The surface our binder covers is mostly helical, with a stretch of loop near the end of the chain. It belongs to a Fis family transcriptional regulator from Burkholderiaceae, possibly just one domain of that protein.

The target: MLLPLPAAAVRNRSLKFHACLETVRRGFGQPQHLVELASLMYITWFLQRAGYGDLPLAQFHEAEQYMELANRRGAEKGTWLLDNEGYPSFECLLTLHDQQLSAAPAHAIVSAEDELMRFIDGDSPSPLPAMPA

The starting nanobody: QVQLVESGGGLVQAGGSLRLSCAASGRTFFLGVPAWFRQAPGKEREFVAAVDWDGTTKYADSVKGRFTISRDNAKNTVFLQMNSLKPEDTAVYYCAAKVFDDSWSSPGDYDYWGQGTQVTVSS

Everything I say about binding comes from predicted structures, and nothing has been measured. Numbering is sequential along each chain, with no antibody scheme. Mutations are always in the binder, and each trial builds on the best so far, the working design.

## Trial 1: positions 111 and 112

We begin with Asp111Ile/Tyr112Ile in CDR3. The starting design has no reliable pose, so I can't assign contacts to its residues. Benchmarked against it, the variant ranks lower for predicted binding. Its placement is uncertain too, leaving no structural explanation.

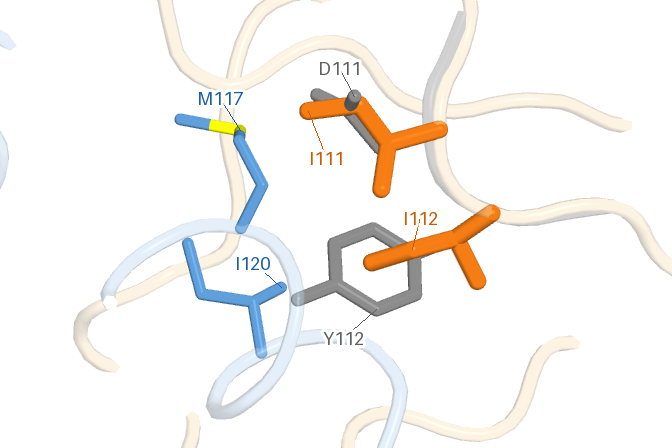
Asp111Ile/Tyr112Ile near target Met117 and Ile120, with the old binder overlaid on the new pose, old side chains gray, new ones orange and target residues blue. Here and below, any dashes link polar atoms that lie close in one sampled model; the text goes by what most predictions agree on, which may be fewer bonds.

## Trial 2: position 32

Gly32Asn adds a polar side chain to CDR1, where the glycine has no known partners. The model's output is impaired binding. The pose remains unsettled, so the cause is unclear.

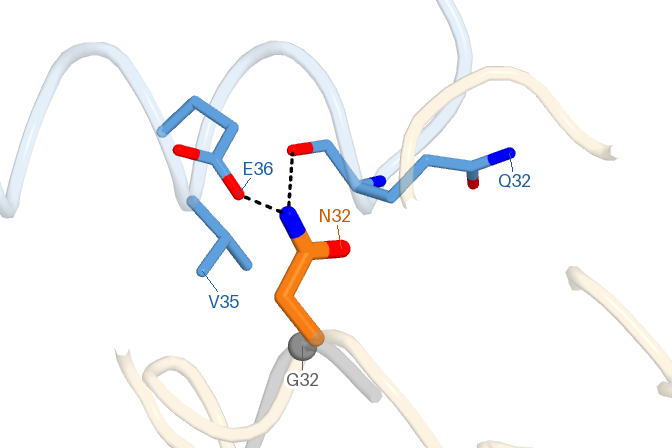
Gly32Asn beside target Gln32, Val35 and Glu36.

## Trial 3: position 56

Thr56Asn swaps one small polar residue for another in CDR2, again with no contacts to go on. Applied to this binder, it is predicted to be detrimental, and no trustworthy pose emerges to say why.

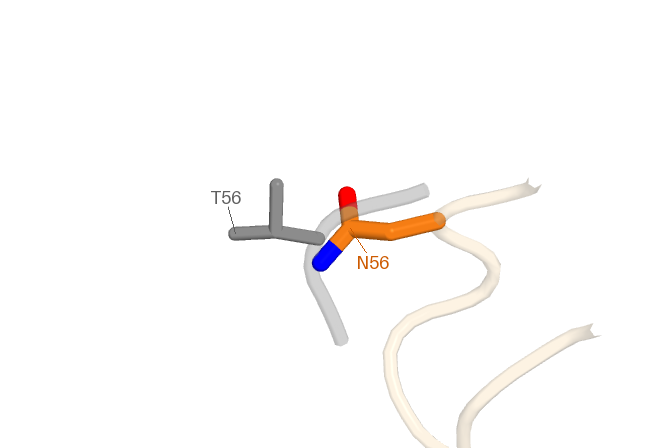
Thr56Asn, with no target residue near enough to draw.

## Trial 4: position 111

Asp111Tyr replaces that still unplaced CDR3 acid with an aromatic ring. In terms of predicted binding, it is a step backward. The geometry stays uncertain, and we keep the starting design.

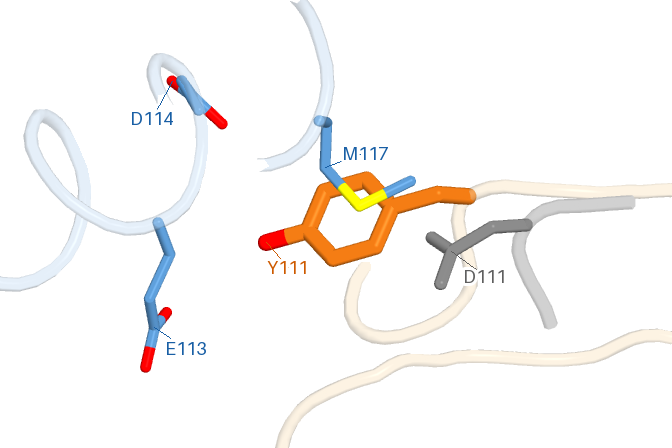
Asp111Tyr near target Glu113, Asp114 and Met117.

## Trial 5: positions 29 and 112

Phe29Ser/Tyr112Trp shrinks a CDR1 side chain and enlarges one in CDR3, neither with established contacts. I'd call it a predicted winner, and it becomes the working design.

Now we have a credible pose. Trp112 lies against target Met117, Ile120 and Asp121 and hydrogen-bonds to Asp121, while Ser29 grazes target Val35. An indole offers both a broad nonpolar face and a donor, which plausibly suits this patch, though either mutation could be responsible.

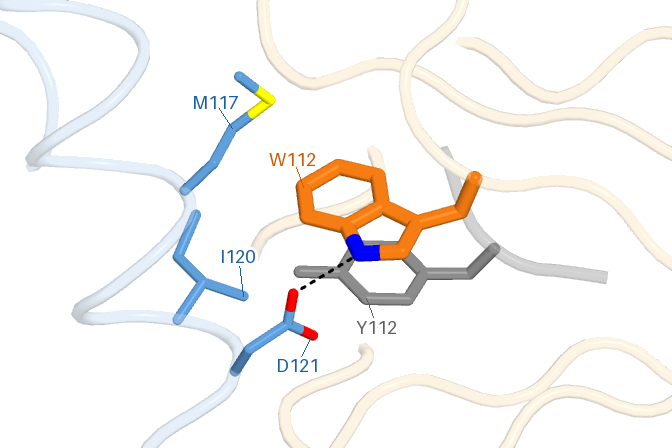
Tyr112Trp with target Met117, Ile120 and Asp121.

## Trial 6: position 27

Next is Arg27Tyr in CDR1. The arginine rests on target Phe119 and Ile120 and hydrogen-bonds to the backbone of Gly122 and Ser124. Against the working design, the variant ranks far lower for predicted binding. The pose becomes unreliable, probably because tyrosine cannot reproduce arginine's spread of donors along that loop.

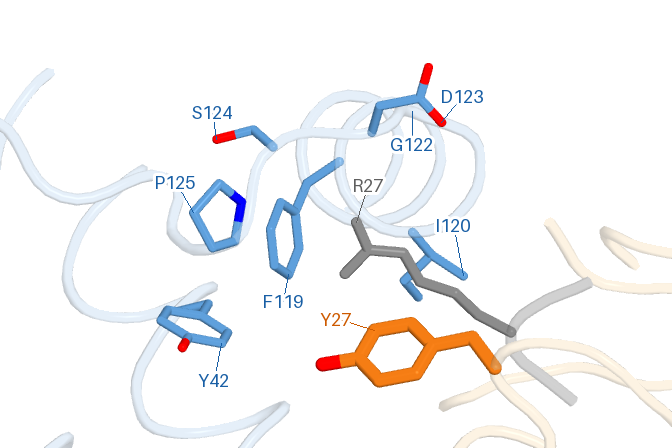
Arg27Tyr by target Phe119, Ile120 and the Gly122 to Pro125 loop.

## Trial 7: position 53

Trp53Thr removes a CDR2 indole that contacts target Gln32, His33 and Glu36, with a hydrogen bond to Glu36. The model returns improved binding, so we carry it forward.

Threonine only brushes Gln32 and Glu36, but binder Arg27 gains a hydrogen bond to the backbone of target Asp123. Perhaps losing the bulk lets the nanobody settle better elsewhere.

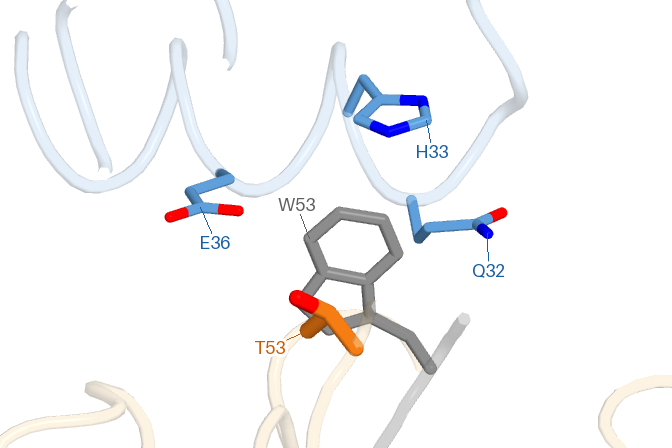
Trp53Thr with target Gln32, His33 and Glu36.

## Trial 8: positions 53 and 101

Thr53Val/Asp101Ile makes two polar residues hydrophobic. Thr53 skims target Gln32 and Glu36, and Asp101, in CDR3, forms a salt bridge with target Lys16. The pair is predicted to be detrimental to binding.

Val53 packs against Gln32, Ile101 hardly reaches Lys16 and Glu36, and Arg27 loses its bond to Asp123. I suspect the missing salt bridge, but the mutations aren't separated.

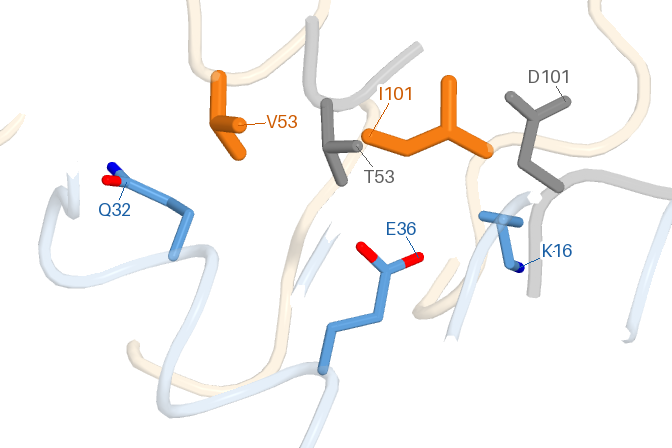
Thr53Val/Asp101Ile with target Lys16, Gln32 and Glu36.

## Trial 9: positions 29 and 53

Ser29Tyr/Thr53Arg enlarges two residues that make only glancing contact, Ser29 with target Val35 and Thr53 with Gln32 and Glu36. For predicted binding, this is a large step backward. No dependable pose remains. Crowding is possible at either site.

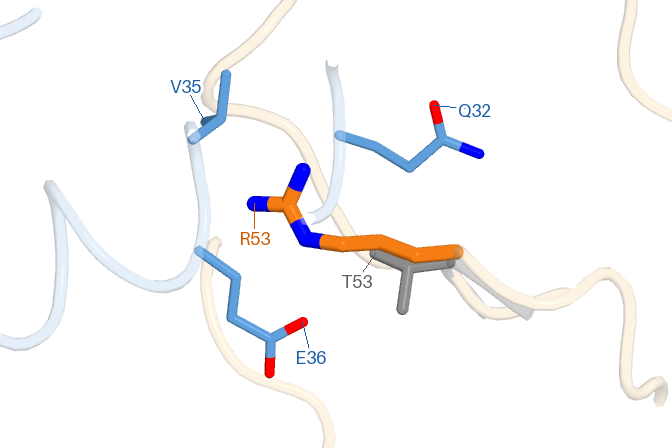
Thr53Arg near target Gln32, Val35 and Glu36.

## Trial 10: positions 29 and 32

Ser29Gln/Gly32Asn puts two amides into CDR1. The serine grazes target Val35, and the glycine has no consistent partner. I'd call this a winner in the predictions, and we keep both.

Gln29 still just brushes Val35. Binder Asn32 contacts Val35 and target Gln32, hydrogen-bonding to the latter's backbone. Meanwhile, Arg27 loses a bond to the Phe119 backbone, and Trp112 its packing on Asp121. Gly32Asn alone ranked lower in the starting design, so its effect may depend on context, or Gln29 may supply the gain.

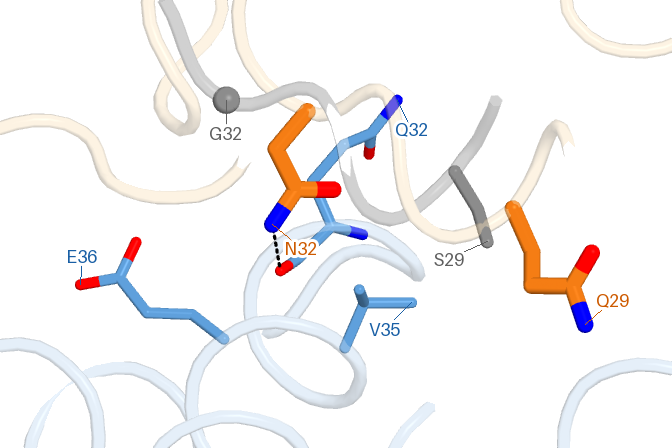
Ser29Gln/Gly32Asn with target Gln32, Val35 and Glu36.

## Trial 11: positions 34 and 106

Pro34Met/Ser106Asp changes a CDR1 and a CDR3 residue, neither in steady contact with the target. The variant ranks above the working design for predicted binding and replaces it.

The new residues make no steady contact either. Yet binder Arg27 regains its Phe119 backbone bond, Gln29 packs against Val35, and Asp52 forms a salt bridge with target Lys16, while Asn32 loses its contacts. I infer an indirect effect, perhaps on loop shape.

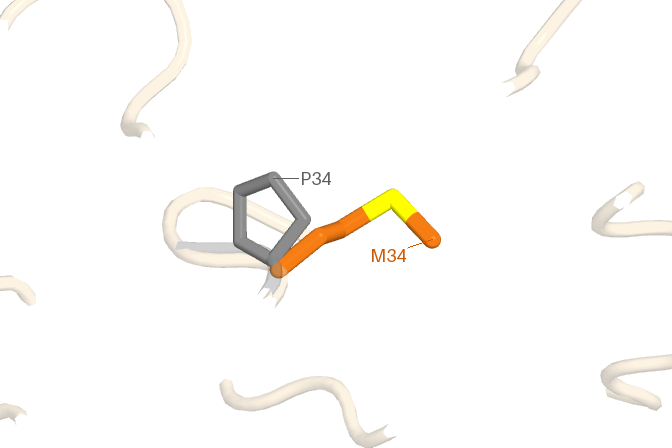
Pro34Met, with the old binder overlaid on the new pose and no target residue within drawing range.

## Trial 12: positions 53 and 100

Now take Thr53Gln/Phe100Asp. Thr53 leans on target Gln32, while Phe100, in CDR3, nestles among target Arg13, Phe17, Ser39, Ile43, Glu113 and Leu116. The model reports severely impaired binding.

Gln53 keeps the Gln32 contact. Asp100 pairs with Lys16 but sits near the like-charged Glu36, and binder Asp52, Asp54 and Asp102 lose interactions. New packing by binder Phe30 and Val99 doesn't compensate. Removing the ring from its partly hydrophobic pocket is the likelier cause.

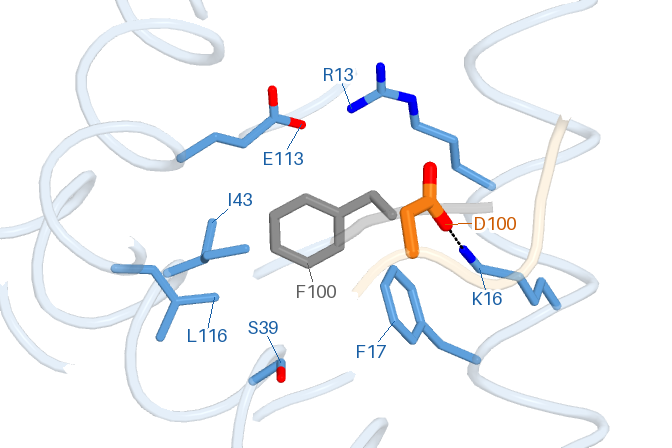
Phe100Asp among target residues including Lys16, Phe17, Ile43 and Leu116.

## Trial 13: position 111

Asp111Asn neutralizes an acid that touches target Met117 and lies close to target Asp114. It is predicted to benefit binding and joins the working design.

Asparagine keeps the Met117 contact and presumably relieves repulsion, although binder Asp52 loses its bridge to Lys16. Tyrosine also removed this charge and ranked lower in the starting design, so size or context probably matters too.

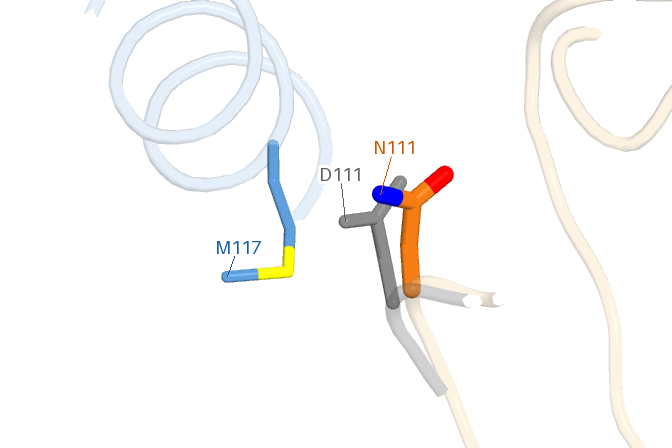
Asp111Asn beside target Met117.

## Trial 14: positions 29 and 112

In Gln29Val/Trp112His, the outgoing glutamine sits against target Val35, and the tryptophan covers Met117, Ile120 and Asp121, hydrogen-bonding to the last. In terms of modelled binding, it is a major setback. The pose turns uncertain. Histidine's smaller ring may cover too little, though valine could share the blame.

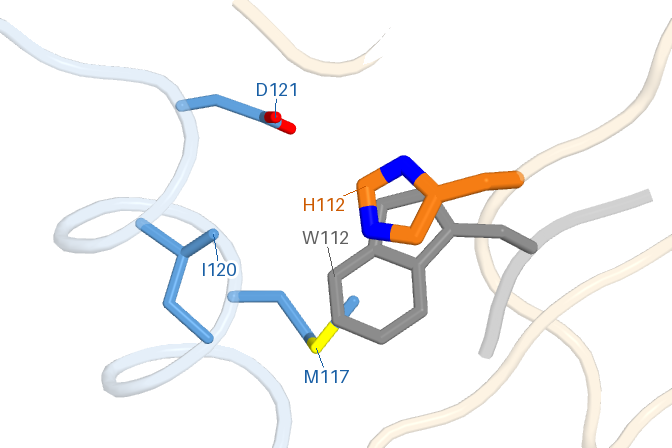
Trp112His with target Met117, Ile120 and Asp121.

## Trial 15: positions 102 and 111

Asp102Lys/Asn111Ser reverses one CDR3 charge and shortens the residue on target Met117. Asp102 contacts target Asn12 and Arg13, with a backbone hydrogen bond to the first and a salt bridge to the second. I'd call it a predicted loser by a wide margin.

Lys102 pairs with target Glu113 instead, Ser111 scarcely reaches Met117, and binder Phe100 loses Arg13, Phe17 and Ser39. The reversed charge may pull CDR3 out of position.

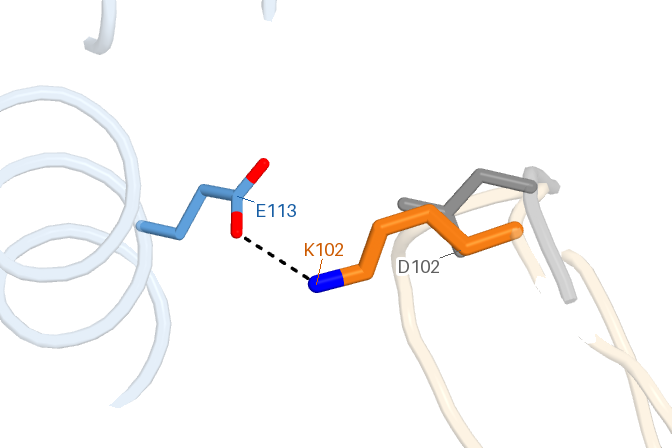
Asp102Lys with target Glu113, the old binder overlaid on the new pose.

## Trial 16: position 30

Phe30Ile changes a CDR1 ring that touches both target Val35 and Ile120. Compared with the working design, it ranks far lower for predicted binding. The binder can no longer be placed reliably. Isoleucine is hydrophobic too, so the ring's reach or flat shape probably matters.

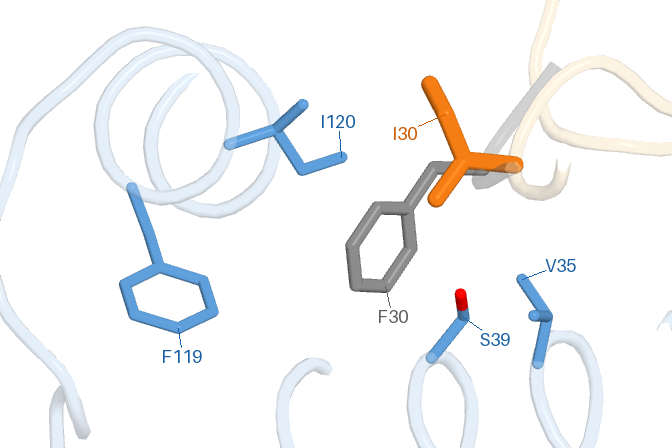
Phe30Ile near target Val35, Ser39, Phe119 and Ile120.

## Trial 17: positions 30 and 111

Phe30Val/Asn111Ser shortens both the residue spanning target Val35 and Ile120 and the one touching Met117. The model gives greatly impaired binding, with no trustworthy pose. Given the isoleucine result, losing the ring may be enough, but serine's part is unresolved.

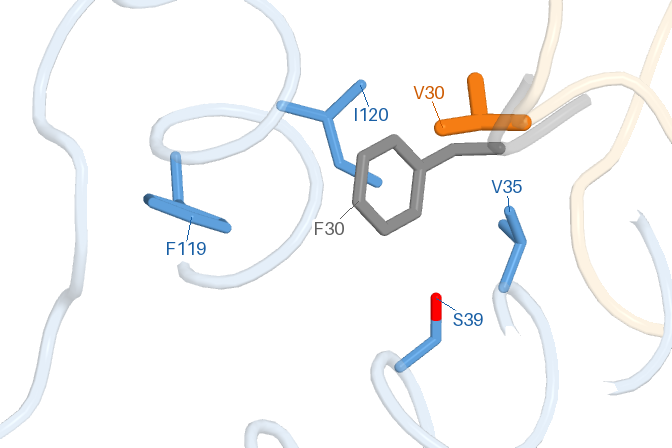
Phe30Val near target Val35, Ser39, Phe119 and Ile120.

## What this target wants

The best design comes from trial 13. It carries Phe29Gln/Gly32Asn/Pro34Met/Trp53Thr/Ser106Asp/Asp111Asn/Tyr112Trp, has a confidently modelled interface, and ranks far above the start for predicted binding.

Its sequence: QVQLVESGGGLVQAGGSLRLSCAASGRTQFLNVMAWFRQAPGKEREFVAAVDTDGTTKYADSVKGRFTISRDNAKNTVFLQMNSLKPEDTAVYYCAAKVFDDSWSDPGDYNWWGQGTQVTVSS

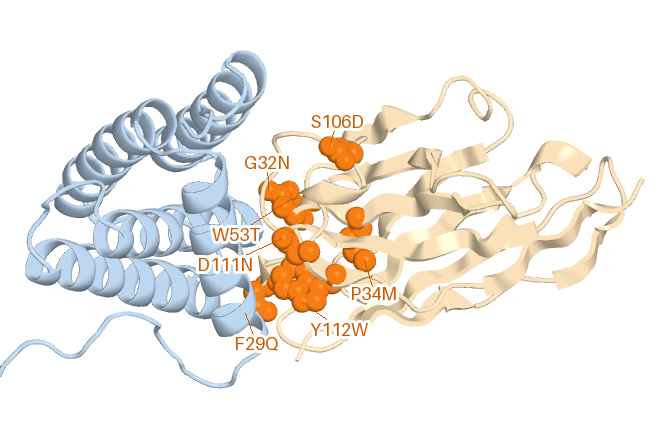
The final complex, target pale blue and binder pale orange, with side chains that differ from the start as orange spheres.

The predictions favor aromatic side chains at three binder positions: Phe30 across target Val35 and Ile120, Phe100 in the pocket containing Phe17, Ile43 and Leu116, and Trp112 over Met117 and Ile120, bonding to Asp121. They favor Arg27 donating hydrogen bonds to the target backbone at Phe119, Gly122 and Ser124, and acids at 101 and 102 facing target Lys16 and Arg13. The evidence for 100, 101, 102 and 112 comes from paired mutations, so it is less direct.

At the margins, they prefer a small threonine at 53, beside target Gln32, and a neutral asparagine at 111, near target Asp114. They argue against shrinking the aromatic anchors, replacing Arg27 with tyrosine, putting bulk at 53, or giving up the acids at 101 and 102.